The target is a pyridoxamine 5'-phosphate oxidase family protein from Eubacteriales.

Target sequence: MIEIDYDNTKIEFIQYLNNQNNIVLSTCSNNKVTSRTMCFVSDGFVLYLLTGKRSNKCKQIEKNENVSLCVENMQIEGKAKIIGSPMEDKNIEVSKIFRNKHKGYFERFAHFKVATFIEVKCDYLKQWKIANDKDYFYCIDVGKERATKHT

Starting minibinder: MRKFEKEGQEILEEILSLPNQDPDDLAEFLDDSDDPDFKYVASLIKESGIDIAFAIVRAELAASRAQ

Predicted complex (target, then binder):
């Protein structure tokens, strides 16, 4: 394990997330795990997803905020919160980001009464890479602002 | 075979073309509408799953346009 530059690693991870359109969200309550692919946007290490507030994933998050996400070789652990309708004034900036990236999906579904954003604050991110015939894990601990490289 | 209203046909075609739709969210959104056609599609998703429901809806949209 080698400590590496946090700011440079953060920039690379954020840029990677900004180039992704979809992510798998895993939620858990009462020892039952469920997963689904969802459209998402990122703002730094905060992710936003649009869903129906009566969905099983929202019921699970209300009982257990701990979530896992996966996109390609990146794994994320974080805490999820139901933050309300895209149409609420407090969510206007999130809606701008989401609409910009997912215009069709947003315009079709965001105005529905049951629509809500999920906010995920990332705690830990790791990405597996193959470089120069070797496997490396690059890890970020968001709370500690620490990046590491593992072999 | 269901015949969809003309304005609903365009909306349903758009919905079918959108990527990465969680079936649970889609069913919830469609059921939240007052439109009987959308509620019908929501019930198909709940009863038969999204793949079968979309196949049925695509066939019914094609039949509706042919008339």
């Amino acid at each position: 394990m080698i400590e590496i530059d946090y700011d440079n690693t953060k920039i690379e991870f954020i840029q990677y997330l900004n180039n992704q359109n979809n992510i798998v969200l895993s939620t858990c309550s009462n020892n039952k795990v469920t997963s689904r692919t969802m459209c998402f946007v990122s703002d730094g290490f905060v992710l936003y997803l649009l869903t129906g507030k009566r969905s099983n994933k929202c019921k699970q998050i209300e009982k257990n905020e701990n979530v896992s996400l996966c996109v390609e070789n990146m794994q994320i652990e974080g805490k999820a919160k139901i933050i309300g309708s895209p149409m609420e004034d407090k969510n206007i900036e999130v809606s701008k980001i989401f609409r910009n990236k997912h215009k069709g999906y947003f315009e079709r579904f965001a105005h529905f009464k049951v629509a809500t954003f999920i906010e995920v604050k990332c705690d830990y991110l790791k990405q597996w890479k193959i470089a120069n015939d070797k496997d490396y894990f690059y890890c970020i601990d968001v709370g500690k602002e620490r990046a590491t490289k593992h072999t | 075979m269901r015949k969809f209203e003309k304005e609903g046909q365009e909306i349903l075609e758009e919905i079918l073309s959108l990527p990465n739709q969680d079936p649970d969210d889609l069913a919830e959104f469609l059921d939240d509408s007052d439109d009987p056609d959308f509620k019908y599609v929501a019930s198909l998703i709940k009863e038969s799953g999204i793949d079968i429901a979309f196949a049925i809806v695509r066939a019914e949209l094609a039949a509706s346009r042919a008339q």

All structures and binding outcomes here are computed, not measured.

## Variant 1

Binder Gln21 grazes target Tyr105 and Phe109, while Asp24 has no lasting contact. What does Gln21→Val/Asp24→Glu do?

Prediction: It scores above the start and becomes the running best. Val21 rests on Tyr105. Glu24 meets target Ser55 and hydrogen-bonds to the Asn56 backbone, plausibly thanks to its longer reach, though either change could contribute.

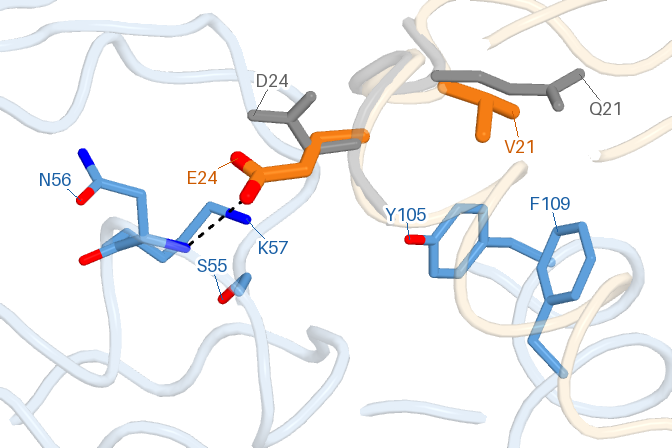
Gln21→Val/Asp24→Glu near target Ser55, Asn56, Tyr105 and Phe109, with old side chains gray, new ones orange and target residues blue. Here and below, any dashes link polar atoms that lie close in one sampled model; the text follows the consensus of the predictions, so the two can differ.

## Variant 2

Binder Leu30, in helix 2, brushes target Phe112. How does Leu30→Trp fare?

Prediction: It ranks worse than the running best. Trp30 only skims target Phe109, which binder Leu18 stops touching. The bulky ring may disturb its neighbours.

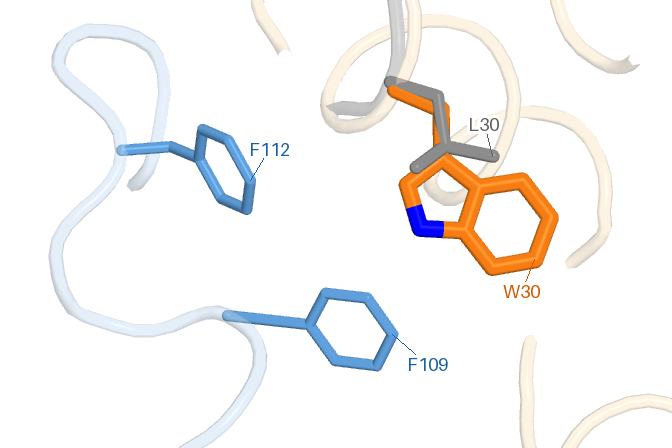
Leu30→Trp with target Phe109 and Phe112.

## Variant 3

Binder Leu26 leans on target Phe109, and Phe29 nestles among Thr51, Gly52, Phe109, Phe112, Val114 and Ala115. What follows from Leu26→Asp/Phe29→Ile?

Prediction: The variant scores far below the running best, with no reliable placement on the target. Putting charge against a largely hydrophobic patch and removing the ring could both be costly.

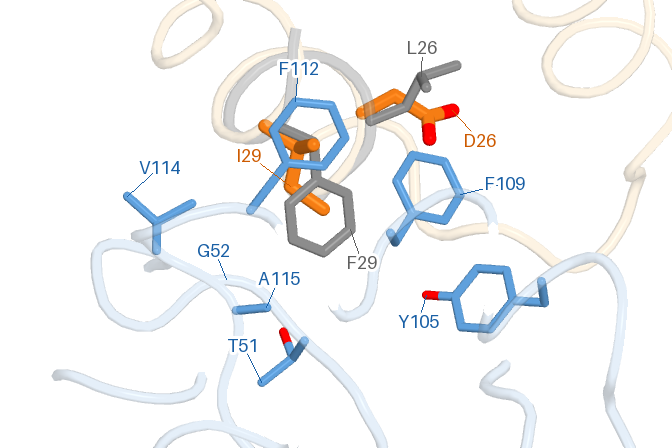
Leu26→Asp/Phe29→Ile with target Thr51, Phe109, Phe112 and Val114.

## Variant 4

In the binder's loop, Leu18 touches target Gly104, Arg108 and Phe109, and Val21 touches Tyr105. How does Leu18→Phe/Val21→Gln compare?

Prediction: It ranks about the same, so the running best stays. Phe18 adds Tyr105 to its contacts, and Gln21 retains that tyrosine. These positions seem to allow some variety.

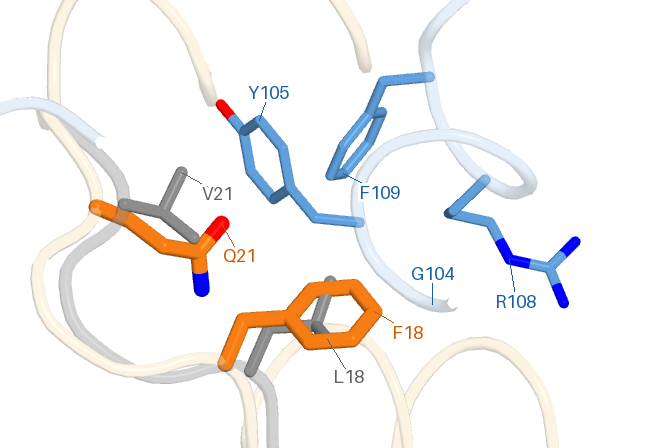
Leu18→Phe/Val21→Gln with target Gly104, Tyr105, Arg108 and Phe109.

## Variant 5

Binder Glu24 touches target Ser55 and hydrogen-bonds to the Asn56 backbone. What happens with Glu24→Asn?

Prediction: The modelled interaction gets much weaker. Asn24 holds neither contact. Like the original aspartate, it is probably too short, and it also lacks the negative charge.

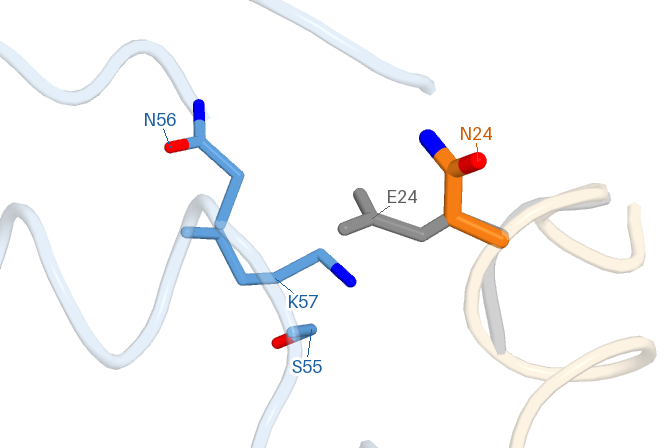
Glu24→Asn with target Ser55, Asn56 and Lys57.

## Variant 6

Binder loop residue Asn20 hydrogen-bonds to target Asn22. Where does Asn20→Tyr rank?

Prediction: It ranks better and is carried forward. Tyr20 lies against target Thr37 and hydrogen-bonds to its backbone, while binder Asp22 gains contact with target Met38. A ring with a polar group appears to suit this strand.

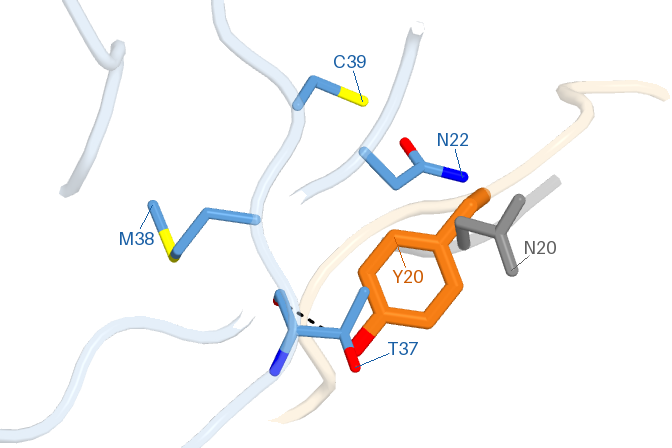
Asn20→Tyr with target Asn22, Thr37, Met38 and Cys39.

## Variant 7

Binder Glu14, in helix 1, forms a salt bridge with target Arg108. What is the effect of Glu14→Arg?

Prediction: It scores far below the running best. Two positive charges now sit together, and binder Ile11 and Ile15 lose contact with Arg108. Repulsion in place of attraction is the likely cause.

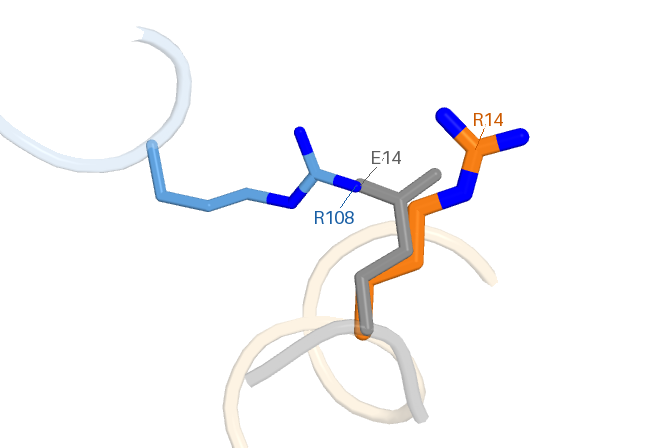
Glu14→Arg with target Arg108.

## Variant 8

Binder Ile11 touches target Arg108, Tyr20 bonds to the Thr37 backbone, and Val21 meets Tyr105. How does Ile11→Glu/Tyr20→Asn/Val21→Leu fare?

Prediction: It ranks worse. Glu11 gains a salt bridge to Arg108 and Leu21 adds target Phe109, but Asn20 trades Thr37 for target Asn22. Undoing the earlier tyrosine change may outweigh those additions.

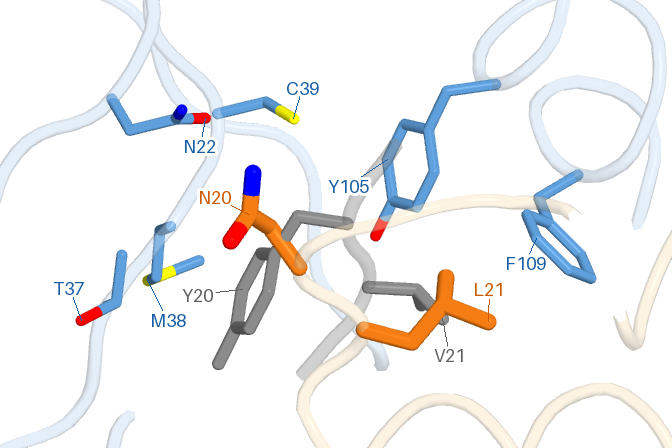
Tyr20→Asn/Val21→Leu with target Asn22, Thr37, Tyr105 and Phe109.

## Variant 9

Binder Asp32 touches target Val114 and hydrogen-bonds to the Lys113 backbone, while Asp31 and Phe38 make no persistent target contact. What does Asp31→Ser/Asp32→Ser/Phe38→Leu do?

Prediction: The modelled interaction gets stronger, making this the running best. Ser32 keeps only Val114, and Ser31 and Leu38 remain off the target. The contacts do not explain the gain.

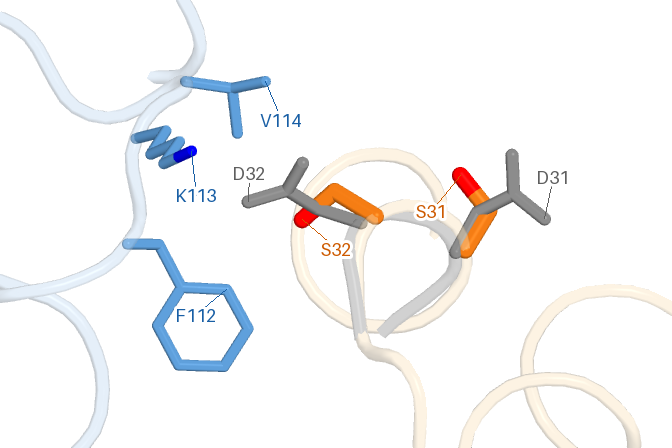
Asp31→Ser/Asp32→Ser with target Phe112, Lys113 and Val114.

## Variant 10

Binder Leu18 touches target Gly104, Tyr105 and Phe109. Glu28 meets target Gly52 and Val114 and hydrogen-bonds to the backbone of Lys53, Arg54 and Ser55. What comes of Leu18→Val/Glu28→Arg?

Prediction: The pair scores below the running best. Val18 loses Gly104. Arg28 keeps only the Arg54 hydrogen bond and sits near target Lys59. Backbone NH groups and positive neighbours probably suit a carboxylate better, though the smaller valine may also matter.

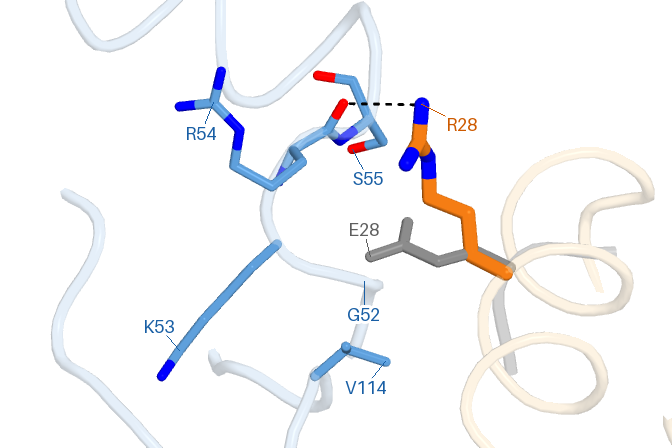
Glu28→Arg with target Gly52, Lys53, Arg54, Ser55 and Val114.

## Variant 11

Binder Glu14 pairs with target Arg108, Glu28 grips the Lys53–Ser55 backbone, and Phe29 sits in the patch around Phe109. How does Glu14→Thr/Glu28→Asp/Phe29→His compare?

Prediction: It ranks far worse. Thr14 loses the salt bridge, and His29 loses target Thr51, Gly52 and Val114. Asp28 gains a salt bridge to Arg54 but drops the Ser55 bond. The losses plausibly add up, though none is isolated.

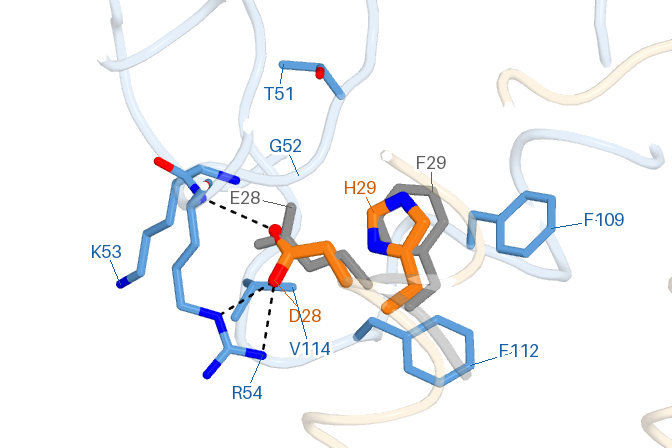
Glu28→Asp/Phe29→His with target Thr51, Arg54, Phe109 and Phe112.

## Variant 12

Binder Ile11 rests on target Arg108, Glu28 bonds to the Lys53–Ser55 loop, and Leu30 grazes Phe112. What happens with Ile11→Met/Glu28→Pro/Leu30→Ile?

Prediction: The modelled interaction gets much weaker. Met11 hardly reaches Arg108, Ile30 leaves the target, and Pro28 touches only target Val114. Proline cannot replace glutamate's hydrogen bonds and may distort helix 2, making it the likeliest cause.

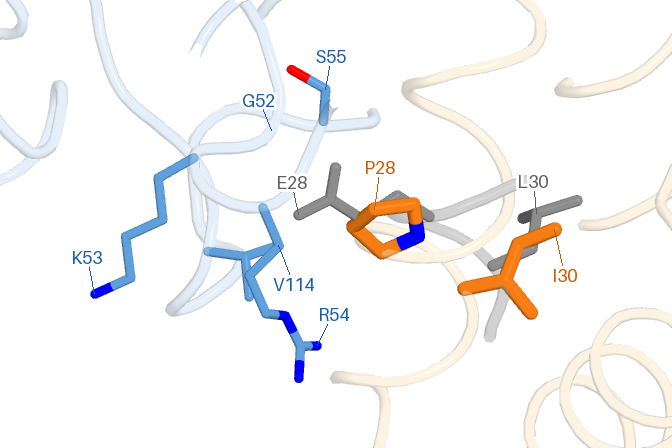
Glu28→Pro/Leu30→Ile with target Gly52, Lys53, Arg54, Ser55 and Val114.

## Variant 13

Binder Phe29 spans target Thr51, Gly52, Phe109, Phe112, Val114 and Ala115. Where does Phe29→Leu rank?

Prediction: It scores below the running best. Leu29 reaches only the two phenylalanines. Hydrophobicity alone seems insufficient here, since a broad ring covers more of the site.

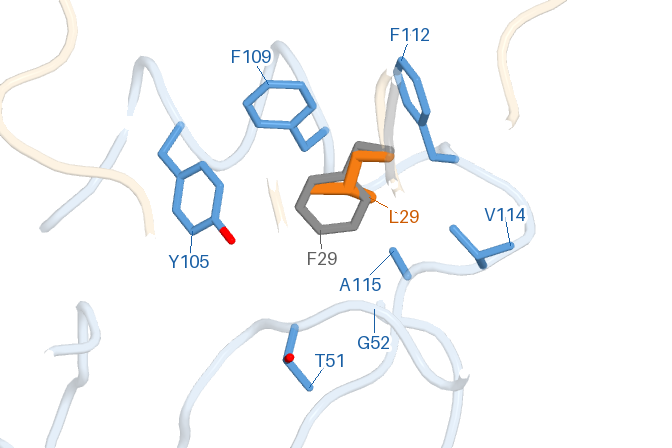
Phe29→Leu with target Thr51, Gly52, Phe109, Phe112, Val114 and Ala115.

## Variant 14

Binder Asp25 hydrogen-bonds to target Thr51 and the Gly52 backbone and forms a salt bridge with Lys57. Glu28 holds the adjoining loop. What follows from Asp25→Asn/Glu28→Arg?

Prediction: The variant ranks far worse, and its position on the target is uncertain. Both acids facing this positive region are gone. Arg28 cost less in variant 10, which suggests that Asp25's charge matters.

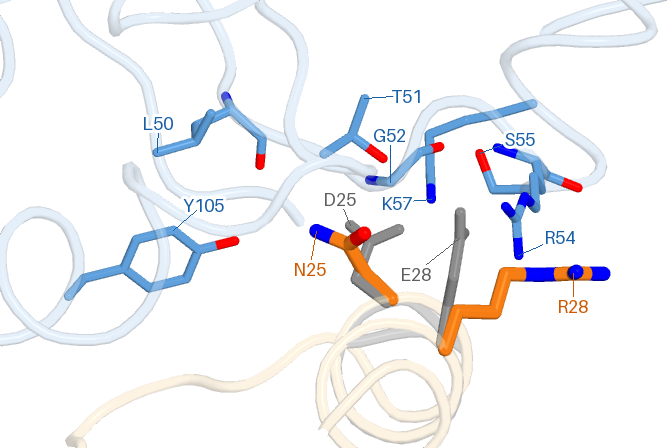
Asp25→Asn/Glu28→Arg laid onto the earlier design's pose, with target Thr51, Gly52, Arg54 and Lys57.

## Variant 15

Binder Val21 now lies against target Tyr105 and Phe109. What does Val21→Ile do?

Prediction: It scores about level with the running best and is not kept. Ile21 touches the same rings, so the extra carbon apparently adds little.

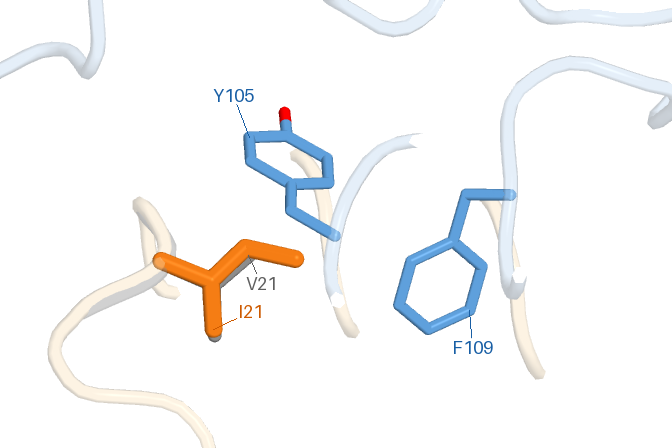
Val21→Ile with target Tyr105 and Phe109.

## Variant 16

Binder Glu14 pairs with target Arg108, Tyr20 bonds to the Thr37 backbone, and Ala59 lies off the interface. How does Glu14→Asp/Tyr20→His/Ala59→Ile fare?

Prediction: The modelled interaction is essentially unchanged, and the running best stands. Asp14 keeps the salt bridge, His20 keeps the backbone bond, and Ile59 stays clear of the target. Preserving that chemistry seems to be enough.

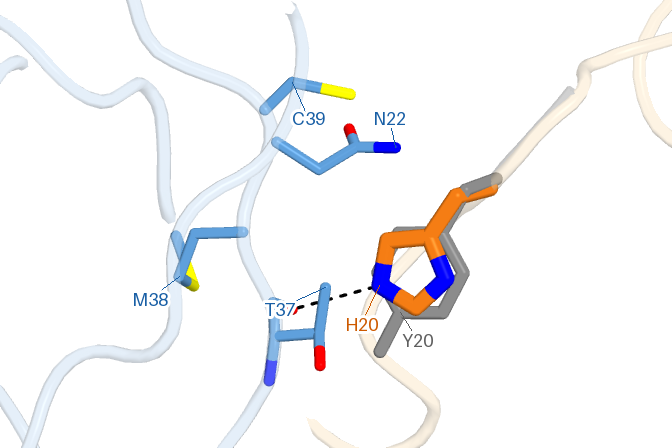
Tyr20→His with target Asn22, Thr37, Met38 and Cys39.

## Variant 17

Binder Glu14 forms its salt bridge with target Arg108, and Glu28 bonds along the Lys53–Ser55 backbone. How does Glu14→Gln/Glu28→Arg compare?

Prediction: It ranks worse. Gln14 offers Arg108 a hydrogen bond without charge pairing. Arg28 keeps only the backbone bond to Arg54, whose positive charge is close by. Both changes probably weaken the electrostatic match.

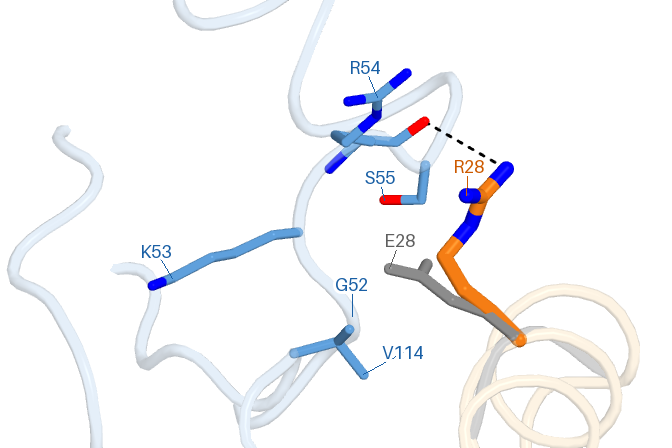
Glu28→Arg with target Gly52, Lys53, Arg54, Ser55 and Val114.

## What this target wants

Variant 9 is the overall best, ranking far better than the start with a confidently predicted interface. It carries Asn20→Tyr/Gln21→Val/Asp24→Glu/Asp31→Ser/Asp32→Ser/Phe38→Leu.

Final sequence: MRKFEKEGQEILEEILSLPYVDPEDLAEFLSSSDDPDLKYVASLIKESGIDIAFAIVRAELAASRAQ

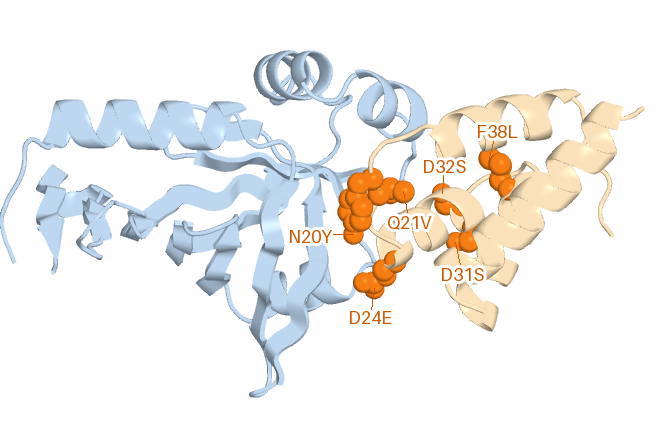
The final complex, with the target pale blue, the binder pale orange and side chains that differ from the start as orange spheres.

The predictions favor a hydrophobic centre flanked by acids. At the centre, binder Phe29 fills the site between target Thr51, Phe109, Phe112 and Val114. Binder Ile15, Leu18, Val21 and Leu26 cover more of the surface around target Tyr105 and Phe109, with some freedom at position 21.

On one flank, binder position 14 favors glutamate or aspartate opposite target Arg108. On the other, binder Glu24, Asp25 and Glu28 engage target Thr51 through Lys57, largely by backbone hydrogen bonds. Binder position 20 favors a ring that can hydrogen-bond to the target's Thr37 backbone, with tyrosine preferred to asparagine and histidine apparently tolerated.

In the binder, the predictions argue against arginine at 14, asparagine at 24, a smaller side chain at 29 and tryptophan at 30. Arginine or proline at 28, asparagine at 25 and aspartate at 26 also look unfavorable, although each was tried only alongside other changes.